The starting design is an antibody Fv that rests its heavy-chain loops on two helices of a Streptomyces SsgA family sporulation and cell division regulator.

Target: MQLLLGPDEAVPVAGRFSYRSDRPYEVEVAFISRGRTVATWLFARELLLAGLHGEAGEGDVRVWPFRRPGEPRRVHIELSTDDSICELSVRASELTPWLEQTAAIVPPGHEGHYLDLDTHLARLLAGKC

Starting design: VH: EVQLVQSGAEVKKPGESLKISCKGSGYSFKYHAIHWVRQAPGQRLEWMGSINGYDGKPAYNQKFKDRFVFSLDTSVSTAYLQISSLKAEDTAVYYCARILLLYLDYWGQGTTVTVSS VL: DIQMTQSPSSVSASVGDRVTITCSASQGEDNELNWYQQKPGKAPKLLIYHASSLESGVPSRFSGSGSGTDFTLTISSLQPEDFATYYCQYYDDGSLTFGGGTKLEIK

Co-folded model of the target and the binder:
Amino acid sequence: MQLLLGPDEAVPVAGRFSYRSDRPYEVEVAFISRGRTVATWLFARELLLAGLHGEAGEGDVRVWPFRRPGEPRRVHIELSTDDSICELSVRASELTPWLEQTAAIVPPGHEGHYLDLDTHLARLLAGKC
Amino acid sequence: EVQLVQSGAEVKKPGESLKISCKGSGYSFKYHAIHWVRQAPGQRLEWMGSINGYDGKPAYNQKFKDRFVFSLDTSVSTAYLQISSLKAEDTAVYYCARILLLYLDYWGQGTTVTVSS
Amino acid sequence: DIQMTQSPSSVSASVGDRVTITCSASQGEDNELNWYQQKPGKAPKLLIYHASSLESGVPSRFSGSGSGTDFTLTISSLQPEDFATYYCQYYDDGSLTFGGGTKLEIK
């Protein structure tokens, strides 16, 4: 995963995507620095699914596919906080198979069979990129 | 349950126009593009293009840039395909389908269009 | 523009036979190839996505393989309900390209 600093400037960042069948509407992304989680974001899984094939957004998160000619396809994720905007880039070849694994566990449209609404579902960490 | 329900069969004469509807239910319509696929009698499936449910932005296969218009009404979760100046070669079944990830997981039942003199 | 070559265009087989259908893309670096089954008068139905992943509810006798530009759908033991037309489909940058189809007929 990359943090985009400008049109041709990016730095690698470590991130861990997590999906739980008992929280079937959400994906968690943990940003890792020096072996420690420094920020965590919750995304709707549907939003990441949409970002593979077109632009979509909800609240502080916007996603869209991106490709420069001759380069691998990527998904861009824009995260907005009170005092900053950060843009992340993930290779589509890495994100797509992982999302397909989540779809195999809980098919989109069947999330209600796995849902427990009174637990940790709406956890948001306001963090800088 | 996810469903895509299309409008009924059309019989038309050359030069007329038609508008096919595709109503989605059981999912968040704005998060999924709708793709249009044509199948002439006895022929292969042919991709026509798509429309993004979030912003209504269409993308067309170059073959279908003329006479074919995609649109949405998000308030009723419905995609539309409009064909103008109909020709006999437009005789086909027209499908709408939802994209999930990078594949079409749910399809409408198809709308049969017959264009004849 | 990606061209898809699907072969054979038709095949006659008996119940219990092993059937193999191939698709070749003119170019490609990922495995965004999908397989659909279509019965007469019906909409296509997704069988396999991402080259080898089986859609929910699809019998395990169906399998997909291949990578890059060459892909294969295999039916390990043909059943009466498998007589249909099969299409491959490749995804590239928002565009879809279907193969020419393979009609599977009972011998």

Binder residues carry H: (heavy) or L: (light) and are numbered sequentially along each chain; target residues have no prefix. H:Leu100, H:Leu101 and H:Leu102 of CDR-H3 cover a hydrophobic patch formed by Leu49, Leu52, Leu99 and Pro108. CDR-H1 meets Glu46 and Glu58, while light-chain aspartates pair with Arg67 and Arg73. All structures and outcomes here are computed, and none has been confirmed by experiment.

Would H:leucine 100 to lysine with H:leucine 101 to glutamine count as affinity maturation?

Prediction: No, it erodes affinity severely. The two leucines cover the hydrophobic patch, and without them the design has no reliable placement. Charged and polar side chains are probably costly to bury there.

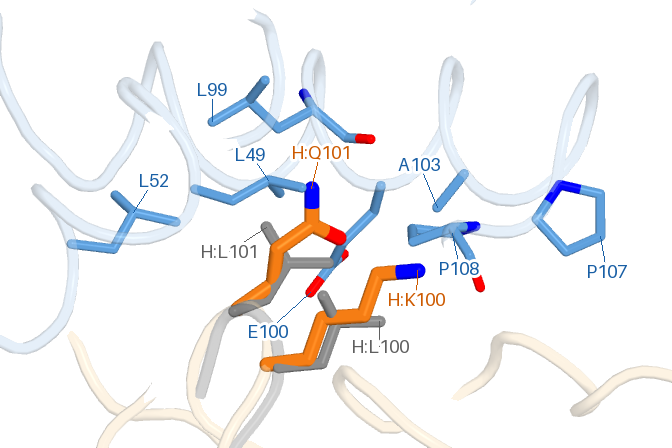
H:leucine 100 to lysine and H:leucine 101 to glutamine, overlaid on the baseline pose near Leu49, Leu52 and Pro108, with old side chains gray, new ones orange and target residues blue. Here and below, any dashes link polar atoms that lie close in one sampled model; the text counts only contacts that most of the models share.

Does H:serine 28 to methionine with L:tyrosine 49 to leucine impair binding?

Prediction: Yes, binding is impaired. In the baseline, H:Ser28 hydrogen-bonds to Glu46 and the framework residue L:Tyr49 lies against Glu100. The new pose is uncertain, and either mutation could be responsible.

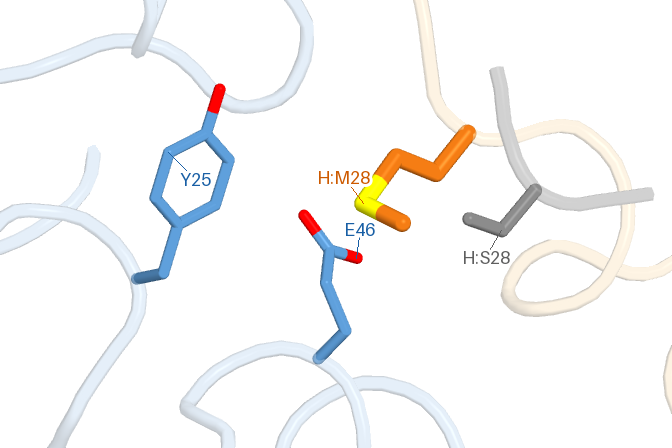
H:serine 28 to methionine, near Tyr25 and Glu46.

If built, would a design with H:isoleucine 99 to glutamine bind better than the baseline?

Prediction: Most likely, yes, and it becomes the baseline. Both side chains rest against His53, while H:His32 loses its hydrogen bond to Glu46. These contacts do not explain the gain.

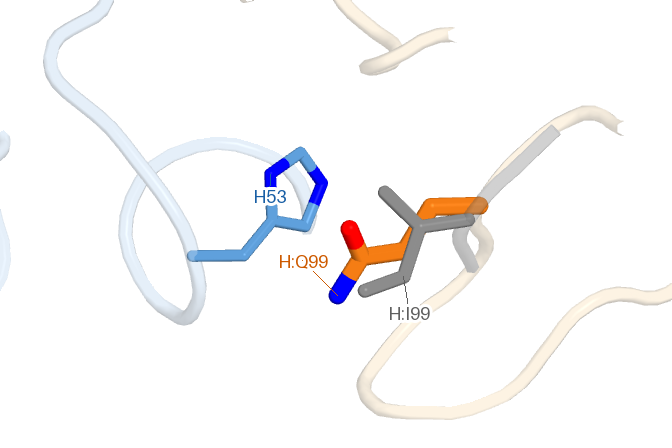
H:isoleucine 99 to glutamine, beside His53.

Is it true that H:glycine 26 to arginine with H:tyrosine 31 to asparagine leaves binding unaffected?

Prediction: No, binding drops. H:Tyr31 lies across Glu46, Leu47 and Ala50 and hydrogen-bonds to Glu58, whereas asparagine reaches only Glu46. H:Arg26 finds no lasting partner, so the lost ring seems the likelier cause.

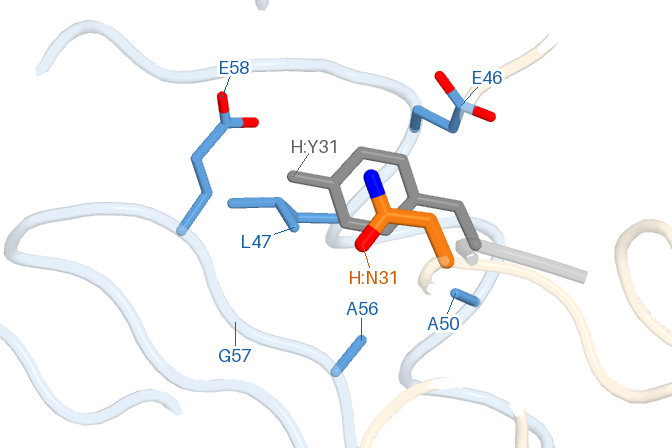
H:tyrosine 31 to asparagine, near Glu46, Leu47, Ala50 and Glu58.

Would L:serine 56 to glycine mature affinity?

Prediction: No, affinity stays flat, and the baseline stands. Neither residue at this CDR-L2 position holds on to the target.

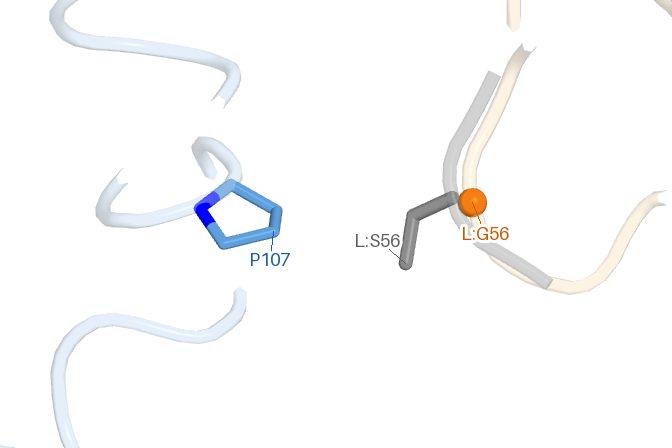
L:serine 56 to glycine, with Pro107.

Does H:serine 28 to valine with H:alanine 33 to phenylalanine weaken binding?

Prediction: Yes, greatly, and no dependable pose emerges. Valine lacks the hydroxyl that bonds to Glu46, and phenylalanine may be too large where alanine just grazes His53.

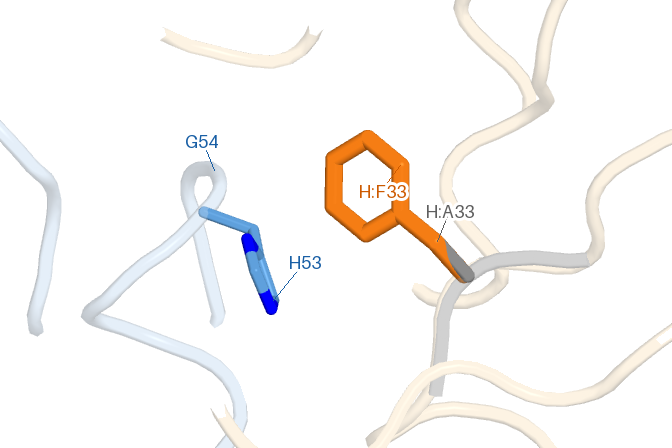
H:alanine 33 to phenylalanine, near His53 and Gly54.

Would H:glutamine 99 to isoleucine with L:aspartate 30 to tryptophan beat the baseline at binding?

Prediction: Probably not; it falls short. Isoleucine still meets His53 but undoes the earlier gain. Tryptophan gives up the CDR-L1 salt bridge to Arg73 and makes no stable contact in return.

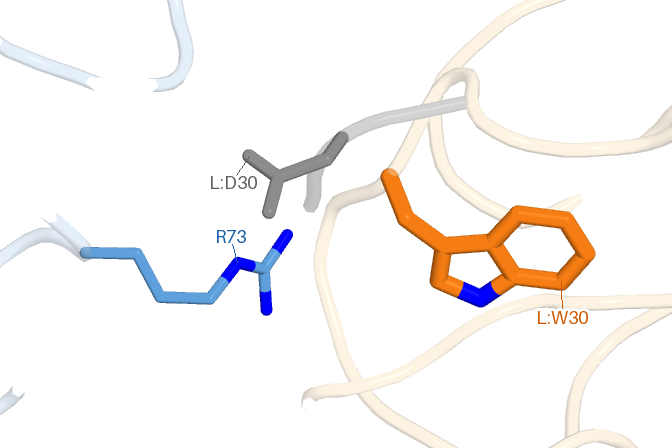
L:aspartate 30 to tryptophan, with Arg73.

Is binding unaffected by H:tyrosine 54 to phenylalanine with L:glutamate 32 to tyrosine?

Prediction: No, binding rises, and both mutations are kept. In CDR-H2, H:Phe54 lies along Glu55, Ala56 and Gly57 just as tyrosine does. L:Tyr32 removes a negative charge beside Glu100 and settles against Thr96, a plausible benefit, though neither mutation is tested alone.

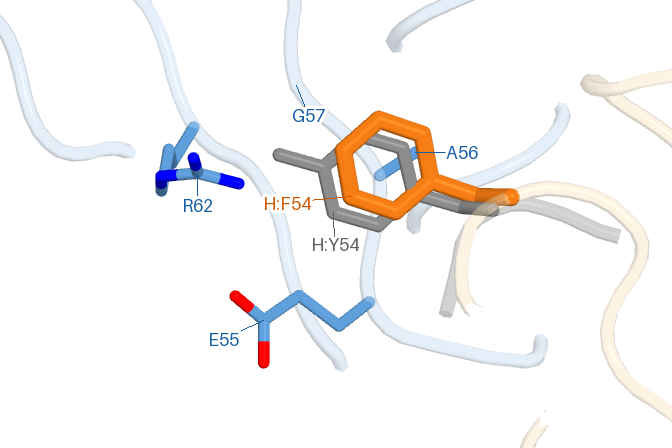
H:tyrosine 54 to phenylalanine, near Glu55, Ala56 and Gly57.

Would H:lysine 30 to asparagine with H:leucine 101 to tryptophan be an affinity-maturing change?

Prediction: No, it erodes affinity. H:Asn30 trades a salt bridge with Glu58 for a hydrogen bond to the Gly57 backbone. H:Trp101 keeps leucine's partners and adds Ala103 and Pro108, but the bond from H:Ser28 to Glu46 disappears. The lost charge or the added bulk may outweigh the wider contact.

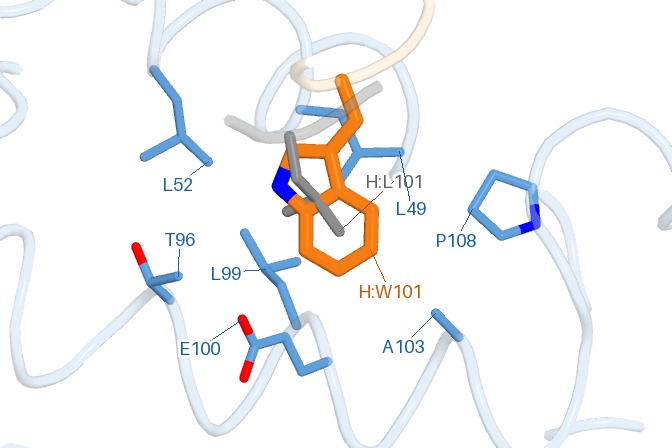
H:leucine 101 to tryptophan, among Leu49, Leu52, Leu99, Ala103 and Pro108.

Does H:asparagine 52 to threonine with H:leucine 100 to lysine impair binding?

Prediction: Yes, severely, and the pose becomes uncertain. In the baseline, H:Asn52 bonds to the Glu55 backbone and H:Leu100 leans on Pro108. Both designs containing H:Lys100 fare very poorly, suggesting that charge is unwelcome here, although each carries a second mutation.

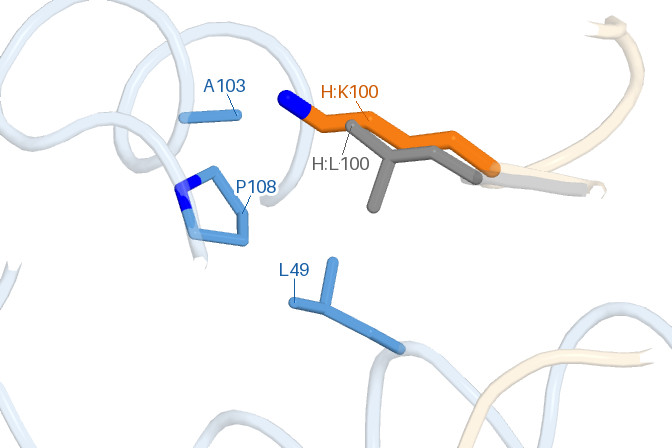
H:leucine 100 to lysine, overlaid on the baseline pose near Leu49, Ala103 and Pro108.

Would a design with H:leucine 102 to tyrosine and L:glycine 94 to asparagine outbind the baseline?

Prediction: Most likely, yes, and both carry forward. Where leucine now only brushes the target, H:Tyr102 presses against Leu52 and Thr96 and hydrogen-bonds to the Leu52 backbone. L:Asn94 bonds to the His53 backbone, which glycine leaves untouched. Both may satisfy exposed backbone groups at this helix end.

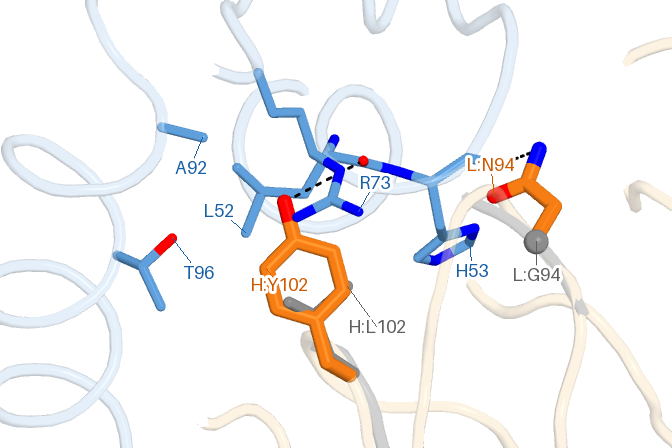
H:leucine 102 to tyrosine and L:glycine 94 to asparagine, near Leu52, His53 and Thr96.

Is it true that H:histidine 32 to tyrosine with H:leucine 101 to isoleucine leaves binding unchanged?

Prediction: No, binding rises, giving a new baseline. Histidine scarcely reaches the target, whereas H:Tyr32 hydrogen-bonds to Glu46 and covers Leu49 and Pro108. A ring tipped with a hydroxyl seems suited to this border between acidic and hydrophobic surface. H:Ile101 stays on the patch, exchanging Leu49 for Thr96, and may also contribute.

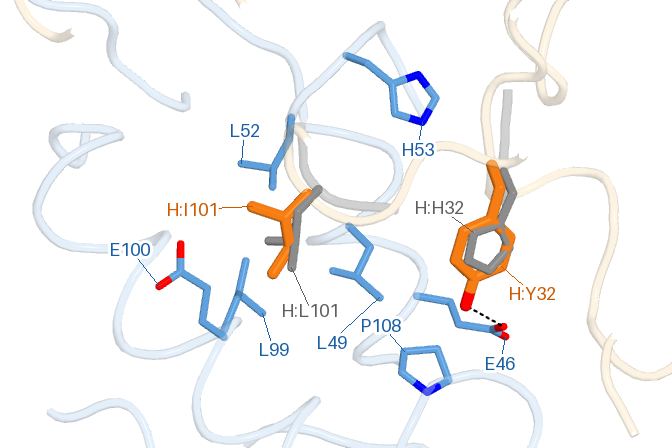
H:histidine 32 to tyrosine and H:leucine 101 to isoleucine, near Glu46, Leu49, Leu52 and Pro108.

Would H:tyrosine 32 to aspartate with H:glutamine 99 to threonine mature affinity?

Prediction: No, affinity erodes. Aspartate loses the ring's contacts with Glu46, Leu49 and Pro108, and threonine only skims His53, where glutamine sits snugly. Both replacements are probably too short.

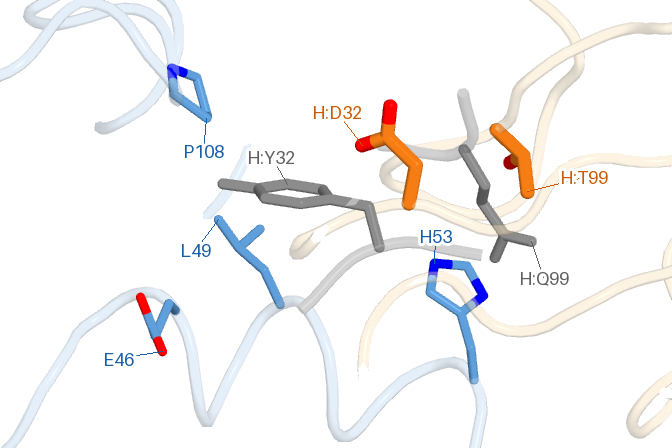
H:tyrosine 32 to aspartate and H:glutamine 99 to threonine, near Glu46, Leu49, His53 and Pro108.

Does H:alanine 33 to asparagine with H:glutamine 99 to isoleucine harm binding?

Prediction: No, binding is left intact, and the baseline stays. H:Asn33 makes less contact with His53 than alanine, while H:Ile99 maintains glutamine's. New His53 contacts from H:Ile101, H:Tyr102 and L:Tyr91 may compensate, so glutamine's advantage seems to depend on its neighbours.

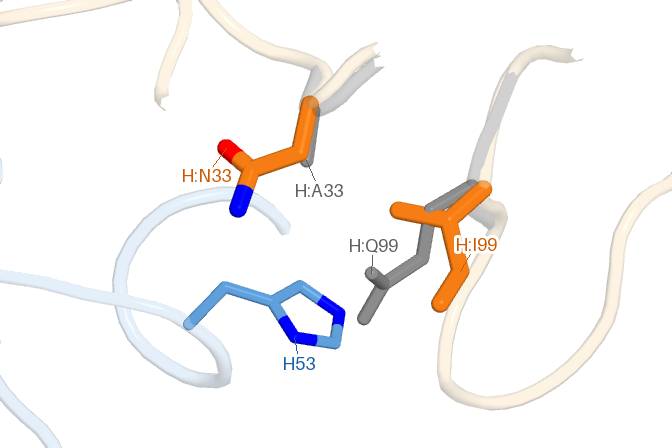
H:alanine 33 to asparagine and H:glutamine 99 to isoleucine, beside His53.

If built, would H:tyrosine 106 to isoleucine with L:histidine 50 to aspartate bind better than the baseline?

Prediction: Probably not; they are about even, and neither mutation is kept. H:Ile106 loses only a glancing touch on His110. L:Asp50 replaces a hydrogen bond to Glu100 with a nearby like charge, yet is tolerated, perhaps because H:Tyr103 comes to rest on Glu100.

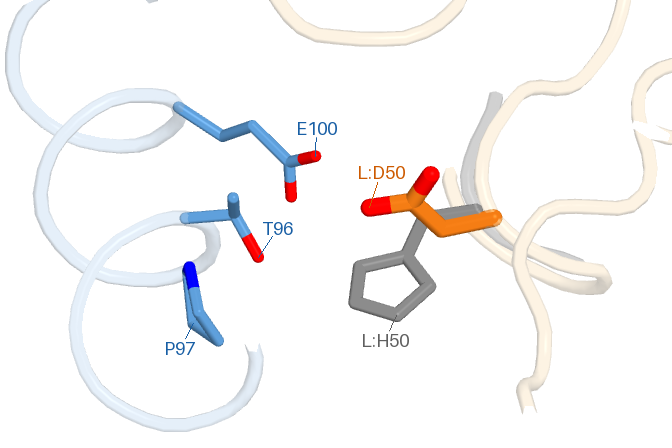
L:histidine 50 to aspartate, near Thr96, Pro97 and Glu100.

Is binding unaffected by L:tyrosine 49 to lysine with L:serine 53 to arginine?

Prediction: Yes, essentially unaffected, so the baseline remains. Tyrosine rests on Glu100 and serine hardly reaches it, while both replacements form salt bridges with it. However, L:Tyr32 and L:His50 lose their hydrogen bonds to that glutamate, which may simply be exchanging partners.

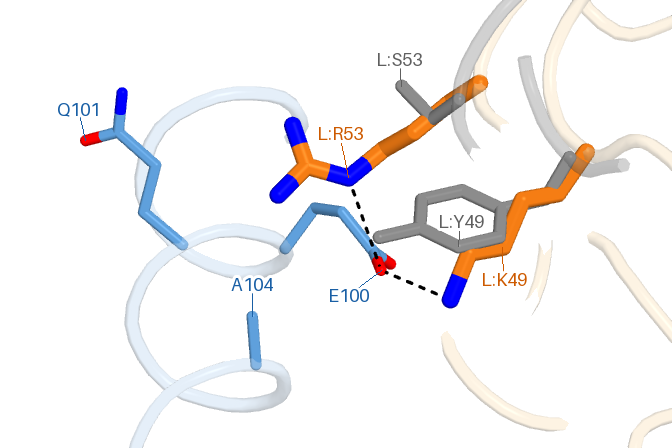
L:tyrosine 49 to lysine and L:serine 53 to arginine, near Glu100, Gln101 and Ala104.

Would H:lysine 30 to tyrosine with H:tyrosine 106 to serine count as affinity maturation?

Prediction: No, affinity stays flat, and neither is adopted. In this baseline the original residues only graze Glu58 and His110, respectively, and their replacements make no lasting contact.

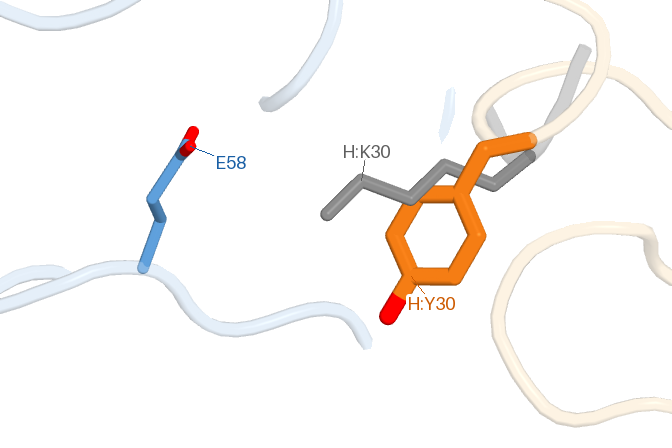
H:lysine 30 to tyrosine, with Glu58.

The best design overall carries H:Tyr32, H:Phe54, H:Gln99, H:Ile101, H:Tyr102, L:Tyr32 and L:Asn94. It has a confidently modelled interface and is predicted to bind far better than the start.

Final design: VH: EVQLVQSGAEVKKPGESLKISCKGSGYSFKYYAIHWVRQAPGQRLEWMGSINGFDGKPAYNQKFKDRFVFSLDTSVSTAYLQISSLKAEDTAVYYCARQLIYYLDYWGQGTTVTVSS VL: DIQMTQSPSSVSASVGDRVTITCSASQGEDNYLNWYQQKPGKAPKLLIYHASSLESGVPSRFSGSGSGTDFTLTISSLQPEDFATYYCQYYDDNSLTFGGGTKLEIK

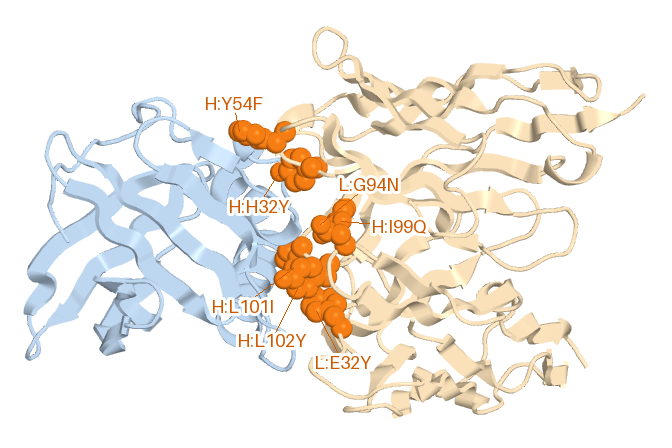
The final complex, with the target pale blue, the binder pale orange and side chains that differ from the start as orange spheres.

For this target, the predictions favor aliphatic side chains, H:Leu100 and H:Ile101, over the patch of Leu49, Leu52, Leu99 and Pro108. Around it they favor tyrosines: H:Tyr31 and H:Tyr32 toward Glu46, H:Tyr102 against Leu52 and Thr96, and L:Tyr32 beside Glu100. Small or polar residues complete the fit, with H:Ser28 bonding to Glu46 and H:Ala33, H:Gln99 and L:Asn94 surrounding His53. Acidic L:Glu29, L:Asp92 and L:Asp93 face the Arg67 and Arg73 region.

The predictions argue against charged or polar residues on the hydrophobic patch, large rings in place of H:Ala33 or H:Ile101, hydrophobic replacements for H:Ser28, and short side chains in place of H:Tyr31 or H:Tyr32. Extra salt bridges to Glu100 bring no expected gain. Most of these lessons come from paired mutations, so each residue's share remains an inference.